Student: What are we starting from?

Tutor: The target is the archaeal tRNA(Ile)-lysidine synthase TilS/MesJ: MDCDKCSQEAVIHQKYSGLHLCQTHLMESVESKVKQTLRKNCDIQHGQRIGIALSGGKDSSVLLHIMHQVFGEWPDLDLICISVDEGITGYRDPSIELATKKTNELDIEHHVYSFKKEVGYTLDEISNTVGDEKTCRYCGILRRWILNKKSKTLNLDKIAIGHNLDDESQSALMNFLDGDVDRLARQGPEINNKKGFIPRIKPLREVPEKEIGLYALINNKVDAHFDECPYSDWALRQEARKILNKYETNHPGTKYSILRSVDQIAPNIPKKNIDLNNCQKCSEPTTNKNCRACQIIKKLQKTH

The starting design is a 65-residue minibinder: MELKSGENGFVMKKYLRSLSRKERTKILRVVFMPSKDLKGIELTPEEKEAVRRLKKMFGDDDDDE

A model of the two together, with the target as the first chain:
């Protein structure tokens, strides 16, 4: 089967669009979707400092590449990469090495922050204390805490996160199944200007995970680590992934339909009017005396 | 270059980069195209292993592995 846009052989069938695409036109399709999301949803303006959460995995590496392609020649816009080193033996070091090599190649300011320095413990050490289930939950809380805190220190206007179409549709399904209306309200395409938090943008949100992976494999300018985090919460997200992949096979375009539904529903969900305080320990926003990250750190210190 | 032992994406990307565009396209078609579009494709033992690893990386082949 030839590519629908040229005479080269197709390497993928996009069932949701009905197109057969070669390597070149697959990469163009991915880039076009990202550029469209940047124009429609990200409100990037001249004079801004835009962060990129760079893990060294396929999503964040593709995100970096495309954002640099679009914004690298803007004289008055700064791209700044932030990596969080959880200290996961054998996993995080290779990812950070790839990330650092790429940011050096592109001459992009890059900051690496470690759990060991910021929290006092690596994720491996935390796992030895609390077991695998809590480790994954603690990782997410601590990583987001470091990212927001350091993004404010770097005076970032926004931070780009490598969440793709599969991530967004899976999260929507899980939030509905859990009855978590507050999380669903925060999934919309609009930039959330919550006091004390750096606004997050999601330039990959309309790109299927499989296409990001293929883009990363075939684009010689993208270097990425494909391995999965050993502490991933596989059971919770894997079931949603399996359901959506099976349904998408028989009903092409379902993941996009879910995303469109969230985009219409989320803005109309009443948001809780919660007064936020400053954490007494770190000044991050919280409803409590101490934020969840500082509570976790105190708990870890008591067990040693 | 030959397809080395190991299953990480770095090994697979390096291997694919060493192939001609035509050879790379053949492997990618077997992984990502519907079987009805794969008429008359013959794979070497090395190419079959590459396809197996790529399908595992993209979640298509997890029923038996």
């Amino acid at each position: 089967m030839d590519c629908d846009k040229c005479s080269q052989e197709a390497v993928i069938h996009q069932k949701y669009s009905g197109l057969h695409l070669c390597q070149t036109h697959l990469m163009e399709s991915v880039e076009s979707k990202v550029k469209q999301t940047l124009r429609k949803n990200c409100d990037i303006q001249h004079g801004q400092r835009i962060g990129i959460a760079l893990s060294g995995g396929k999503d964040s590496s593709v995100l970096l590449h495309i954002m640099h392609q679009v914004f690298g020649e803007w004289p008055d816009l700064d791209l700044i990469c932030i990596s969080v080193d959880e200290g996961i033996t054998g996993y995080r070091d290779p990812s950070i090495e790839l990330a650092t090599k790429k940011t050096n190649e592109l001459d992009i300011e890059h900051h690496v922050y470690s759990f060991k320095k910021e929290v006092g413990y690596t994720l491996d050490e935390i796992s030895n204390t609390v077991g695998d289930e809590k480790t994954c939950r603690y990782c997410g809380i601590l990583r987001r805490w470091i990212l927001n805190k350091k993004s404010k220190t770097l005076n970032l206007d926004k931070i780009a996160i490598g969440h793709n179409l599969d991530d967004e549709s899976q999260s929507a399904l899980m939030n509905f199944l859990d009855g978590d209306v507050d999380r669903l309200a925060r999934q919309g395409p609009e930039i959330n200007n919550k006091k004390g938090f750096i606004p997050r943008i999601k330039p990959l949100r309309e790109v299927p995970e499989k296409e990001i992976g293929l883009y990363a494999l075939i684009n010689n300018k993208v270097d990425a680590h494909f391995d999965e985090c050993p502490y991933s919460d596989w059971a919770l997200r894997q079931e949603a992934r399996k359901i959506l992949n099976k349904y998408e096979t028989n009903h092409p375009g379902t993941k996009y339909s879910i995303l469109r539904s969230v985009d219409q529903i989320a803005p109309n969900i009443p948001k809780k009017n919660i007064d936020l305080n400053n954490c007494q320990k770190c000044s991050e926003p919280t409803t409590n005396k101490n934020c969840r990250a500082c509570q976790i750190i105190k708990k870890l210190q008591k067990t040693h | 270059m030959e397809l080395k032992s190991g299953e990480n994406g770095f090994v697979m990307k390096k291997y694919l980069r060493s192939l001609s565009r035509k050879e790379r396209t053949k492997i990618l078609r077997v992984v990502f195209m519907p079987s009805k579009d794969l008429k008359g494709i013959e794979l070497t033992p090395e190419e079959k292993e590459a396809v197996r690893r790529l399908k595992k990386m993209f979640g298509d082949d997890d029923d038996d592995e």

All structures and outcomes here are computed, with nothing measured.

Student: How does it sit?

Tutor: Binder Leu16, Leu28, Phe32 and Phe58, spread over three helices, cover a largely nonpolar target patch including Val11, Ile12, Leu214 and Leu217. Binder Lys13 and Arg29 hydrogen-bond to the target's backbone.

Student: Take R17K, L28M and D37E. Binder Arg17 hydrogen-bonds to target Asn220, Leu28 touches target Val11, Gln23 and Leu214, and Asp37 grazes the surface.

Tutor: This variant ranks lower. Glu37 bonds to target His13 and His20, and Met28 reaches Ile218, but the Asn220 bond and two helix 2 residues' bonds to Gln23 disappear. Those losses may outweigh the gains.

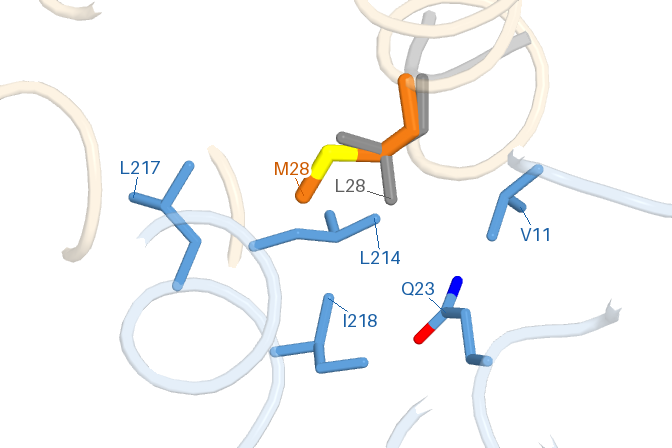
L28M beside target Val11, Gln23 and Leu214, with the old side chain gray, the new orange and the target blue. The close-ups each come from a single predicted structure, whose polar contacts are dashed; the discussion ignores those that don't recur across predictions.

Student: What about R29Y, F32Y and F58H? Arg29 bonds to the backbone of target Met1 and Ala10, while both phenylalanines contact target Lys210 and Leu214.

Tutor: The calculation strongly disfavors them and finds no reliable placement. Disturbing several central contacts together is probably too much.

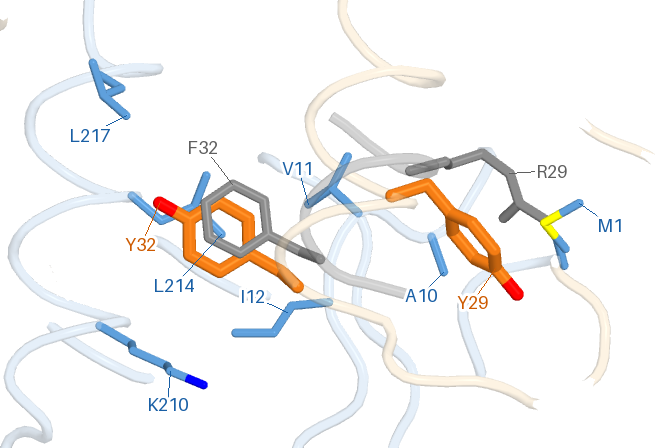
F32Y and R29Y near target Met1, Ala10, Ile12 and Leu214.

Student: And K13F, F32M and F58D? Besides those same rings, this replaces the lysine bonded to the backbone of target Ala216, Asn219 and Val222.

Tutor: It ranks far lower, with no trustworthy pose. Phenylalanine cannot supply lysine's hydrogen bonds, and aspartate likely suits the nonpolar patch poorly, but the effects are inseparable.

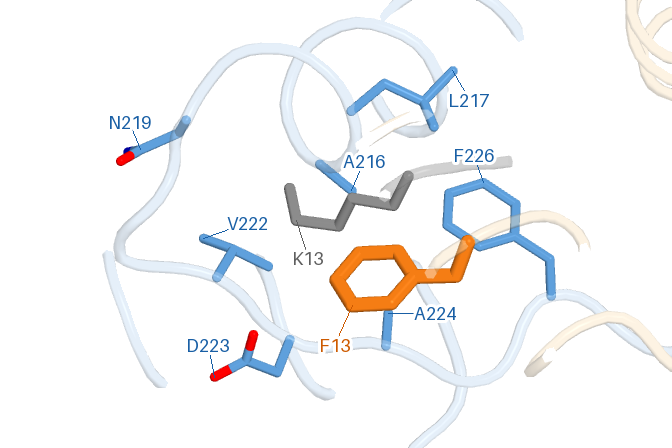
K13F near target Ala216, Asn219 and Val222.

Student: What does R17M do alone, replacing the arginine against target Asn220?

Tutor: It is predicted to boost binding and becomes the working design. Met17 rests on target Ile218, suggesting that a flexible, nonpolar chain is worth more here than arginine's hydrogen bond.

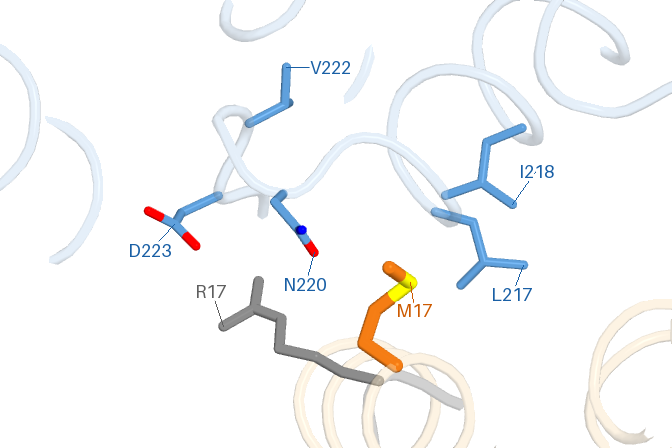
R17M near target Ile218 and Asn220.

Student: Next come L16F, L28M and P34N. Leu16 lies on target Leu217, Leu28 on Val11, Gln23 and Leu214, and Pro34 on His13.

Tutor: The result is inferior by the score. Phe16 and Met28 keep those partners, but Asn34 hardly reaches target His13. Despite new backbone bonds, Met17 leaves target Ile218 and binder Arg24 loses target Gln23, possibly explaining the decline.

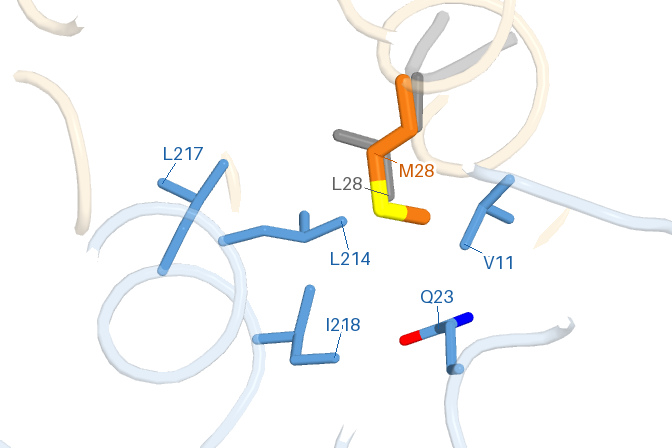
L28M among target Val11, Gln23 and Leu214.

Student: How about F10L, R21N and D60L? Phe10 touches target Leu98, Arg21 bonds to target Gln8 and Thr24, and Asp60 now lacks a steady partner.

Tutor: This variant ranks higher, so the working design takes all three swaps alongside Met17. Leu10 retains target Leu98, Asn21 bonds to target Gln23, and Leu60 stays free. The pairing of amides may help, though no swap is isolated.

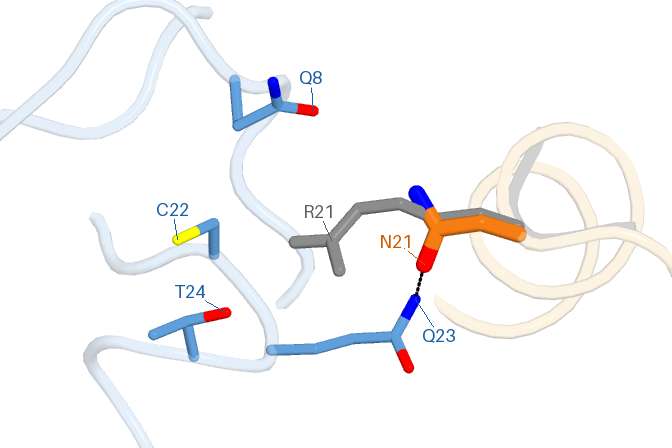
R21N near target Gln8, Gln23 and Thr24.

Student: Consider K13R, F32Q and E65S. Lys13 holds the target backbone, Phe32 contacts target Ile12, Lys210 and Leu214, and Glu65 has no steady contact.

Tutor: They are predicted to diminish binding. Arg13 gains a salt bridge to target Asp223 but loses the Ala216 bond. Gln32 bonds to target Val11 and Lys210 but abandons Ile12 and Leu214. Polar gains apparently cannot replace the original fit.

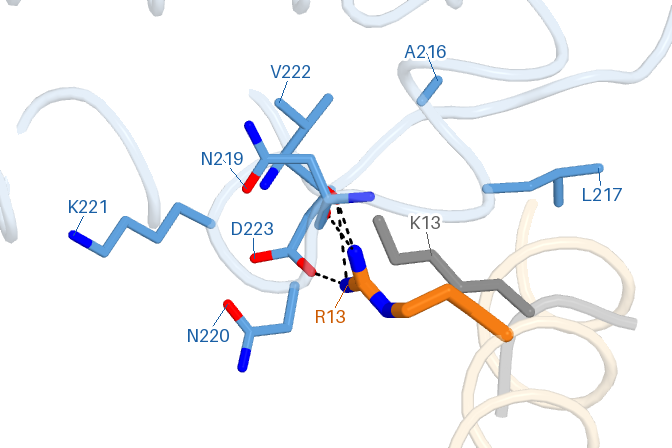
K13R near target Ala216, Asn219, Val222 and Asp223.

Student: What of L38I, F58L and E65Q? Only Phe58 has steady partners: target Lys210, Gly213, Leu214 and Leu217.

Tutor: The ranking is essentially unchanged, and the working design stays. Leu58 touches target Gly213 and Phe226, while binder Leu54 picks up target Leu217, perhaps compensating for the missing ring.

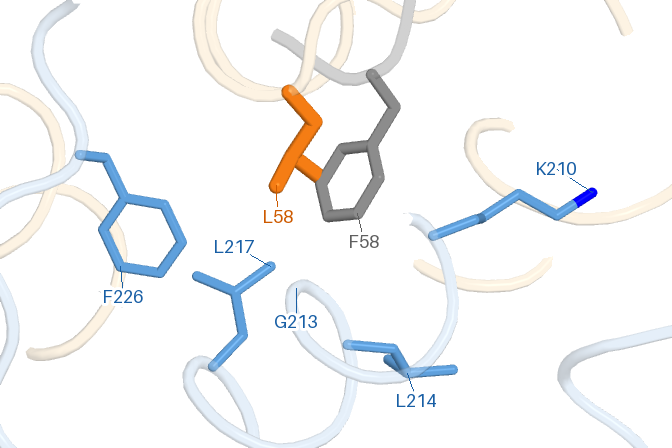
F58L near target Gly213, Leu217 and Phe226.

Student: Then L10M, R29T and F58I? Leu10 meets target Leu98, Arg29 spans Met1 and Glu9 through Val11, and Phe58 covers the helix around Leu214.

Tutor: The calculation disfavors this combination. Met10 keeps target Leu98, but Thr29 retains only the Ala10 bond and Ile58 touches only Phe226. The shorter chains at 29 and 58 probably cover too little.

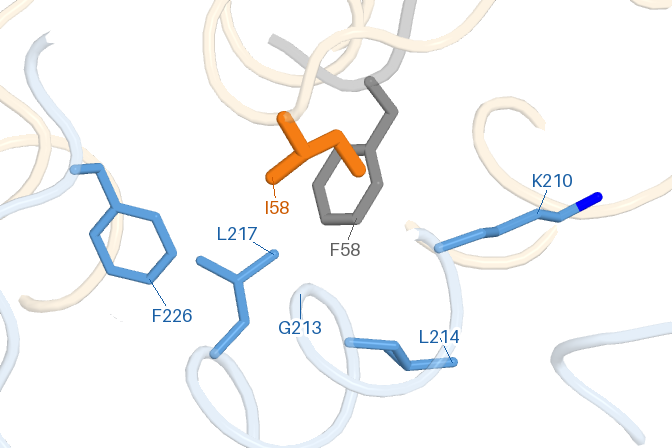
F58I near target Leu214, Leu217 and Phe226.

Student: And G9A, where glycine just brushes target Leu217 and Phe226?

Tutor: It ranks about level and is not kept. Alanine's methyl meets target Phe226, evidently too small a gain to matter.

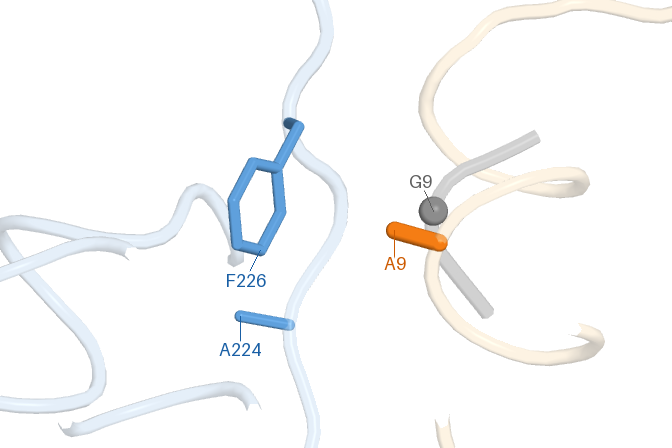
G9A beside target Ala224 and Phe226.

Student: R53Q changes a helix 3 arginine with no lasting target contact. What happens?

Tutor: Predicted binding holds steady, and Arg53 stays. Glutamine finds no partner either, which likely explains it.

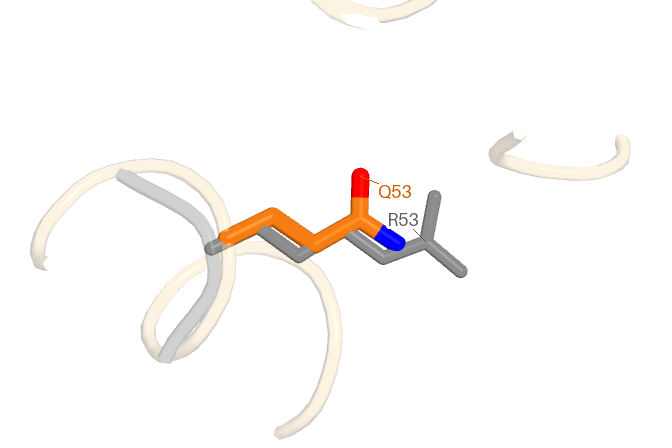
R53Q, with no target residue close enough to draw.

Student: How do L16I, L28E and D64F fare? Leu16 touches target Leu217, Leu28 sits between Val11, Gln23 and Leu214, and Asp64 is free.

Tutor: They are far inferior by the score. Ile16 keeps its partner and Phe64 finds none. Glu28 bonds to target Gln23, but binder Asn21 and Arg24 stop doing so, and Met17 loses target Ile218. Charge between nonpolar residues is a plausible cause.

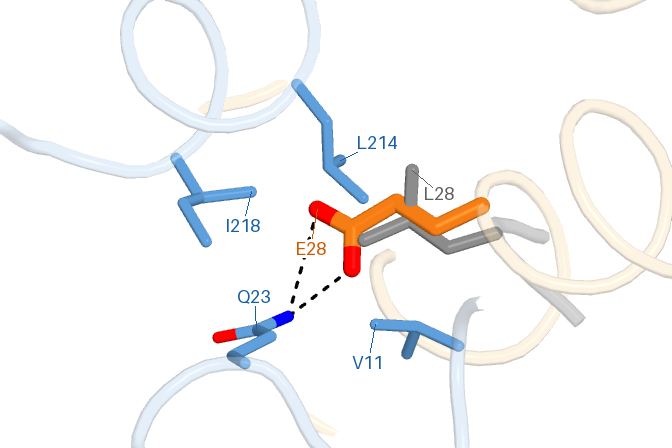
L28E among target Val11, Gln23 and Leu214.

Student: What about M17I, F32Y and D37K? Met17 rests on target Ile218, Phe32 on Ile12, Lys210 and Leu214, and Asp37 skims His20.

Tutor: This ranks lower. Tyr32 keeps its contacts and adds a bond to target Leu214's backbone, but Phe58 loses target Lys210 and Leu214. Lys37 and Ile17 make only glancing contact. Isoleucine may lack methionine's reach.

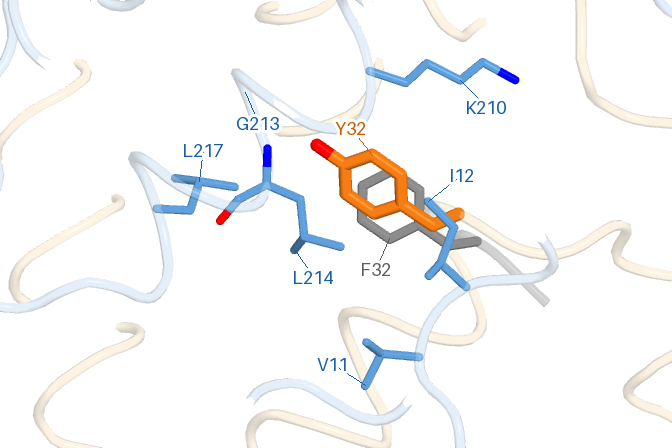
F32Y near target Ile12, Lys210 and Leu214.

Student: And N21Y, L28R and L54F? Asn21 bonds to target Gln23, Leu28 adjoins Val11 and Leu214, and Leu54 grazes Leu217.

Tutor: They are predicted to diminish binding sharply, leaving no dependable pose. Charge at 28 is again a suspect, though either new ring could also crowd the interface.

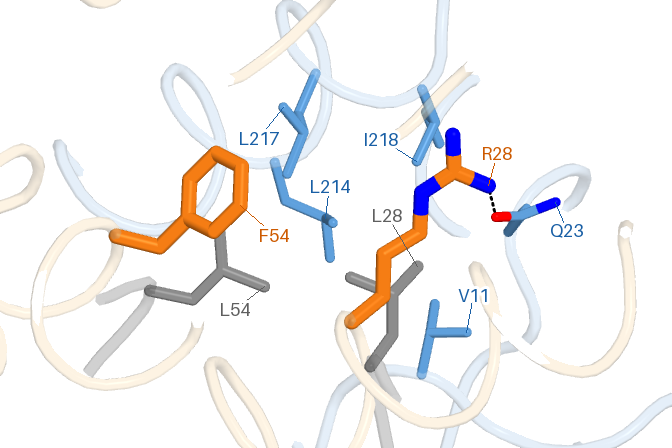
L28R and L54F near target Val11, Leu214 and Leu217.

Student: What about K55R, at a lysine with no steady target partner?

Tutor: The calculation is indifferent, and Lys55 stays. Arginine preserves the charge and also makes no lasting contact.

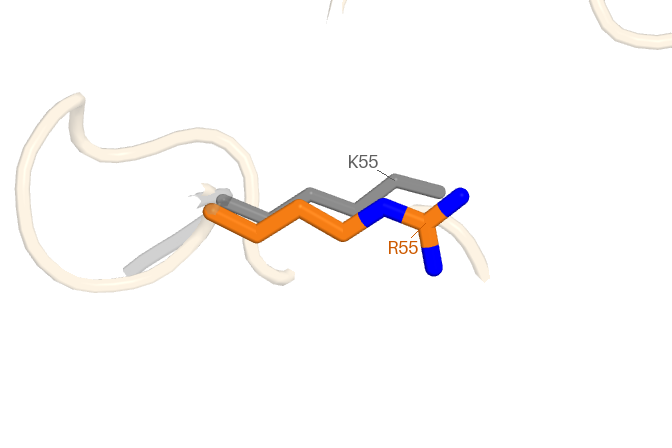
K55R, with no target residue within drawing range.

Student: Which design is best overall?

Tutor: The one carrying F10L, R17M, R21N and D60L ranks far above the start, with a confidently predicted interface: MELKSGENGLVMKKYLMSLSNKERTKILRVVFMPSKDLKGIELTPEEKEAVRRLKKMFGLDDDDE

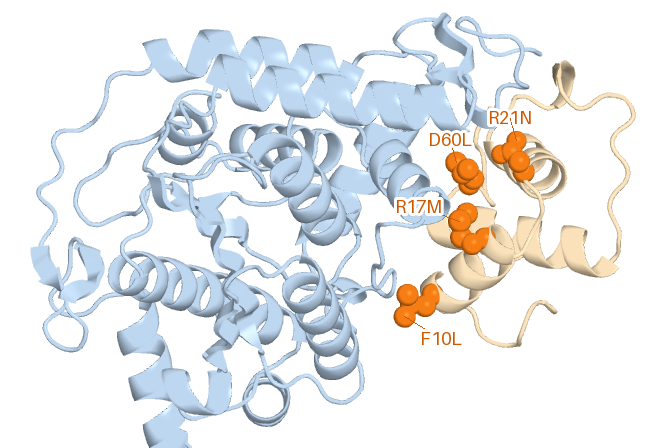
The final complex, with the target pale blue, the binder pale orange and changed side chains as orange spheres.

Student: So what does this target want?

Tutor: The predictions favor nonpolar coverage of target Val11, Ile12, Leu214 and Leu217 by binder Leu16, Leu28, Phe32 and Phe58, although leucine at 58 is tolerated in one combination. Binder Met17 on target Ile218 is the only gain traced to a single swap.

Around that patch, they favor Lys13 and Arg29 bonding to the target backbone, and polar binder residues at 21, 24 and 25 engaging target Gln23. They argue against charge at 28, polar replacements for the phenylalanines, and shortening Arg29, though these lessons come from combined swaps. Binder positions 9, 53 and 55 offer little predicted gain from the swaps tried.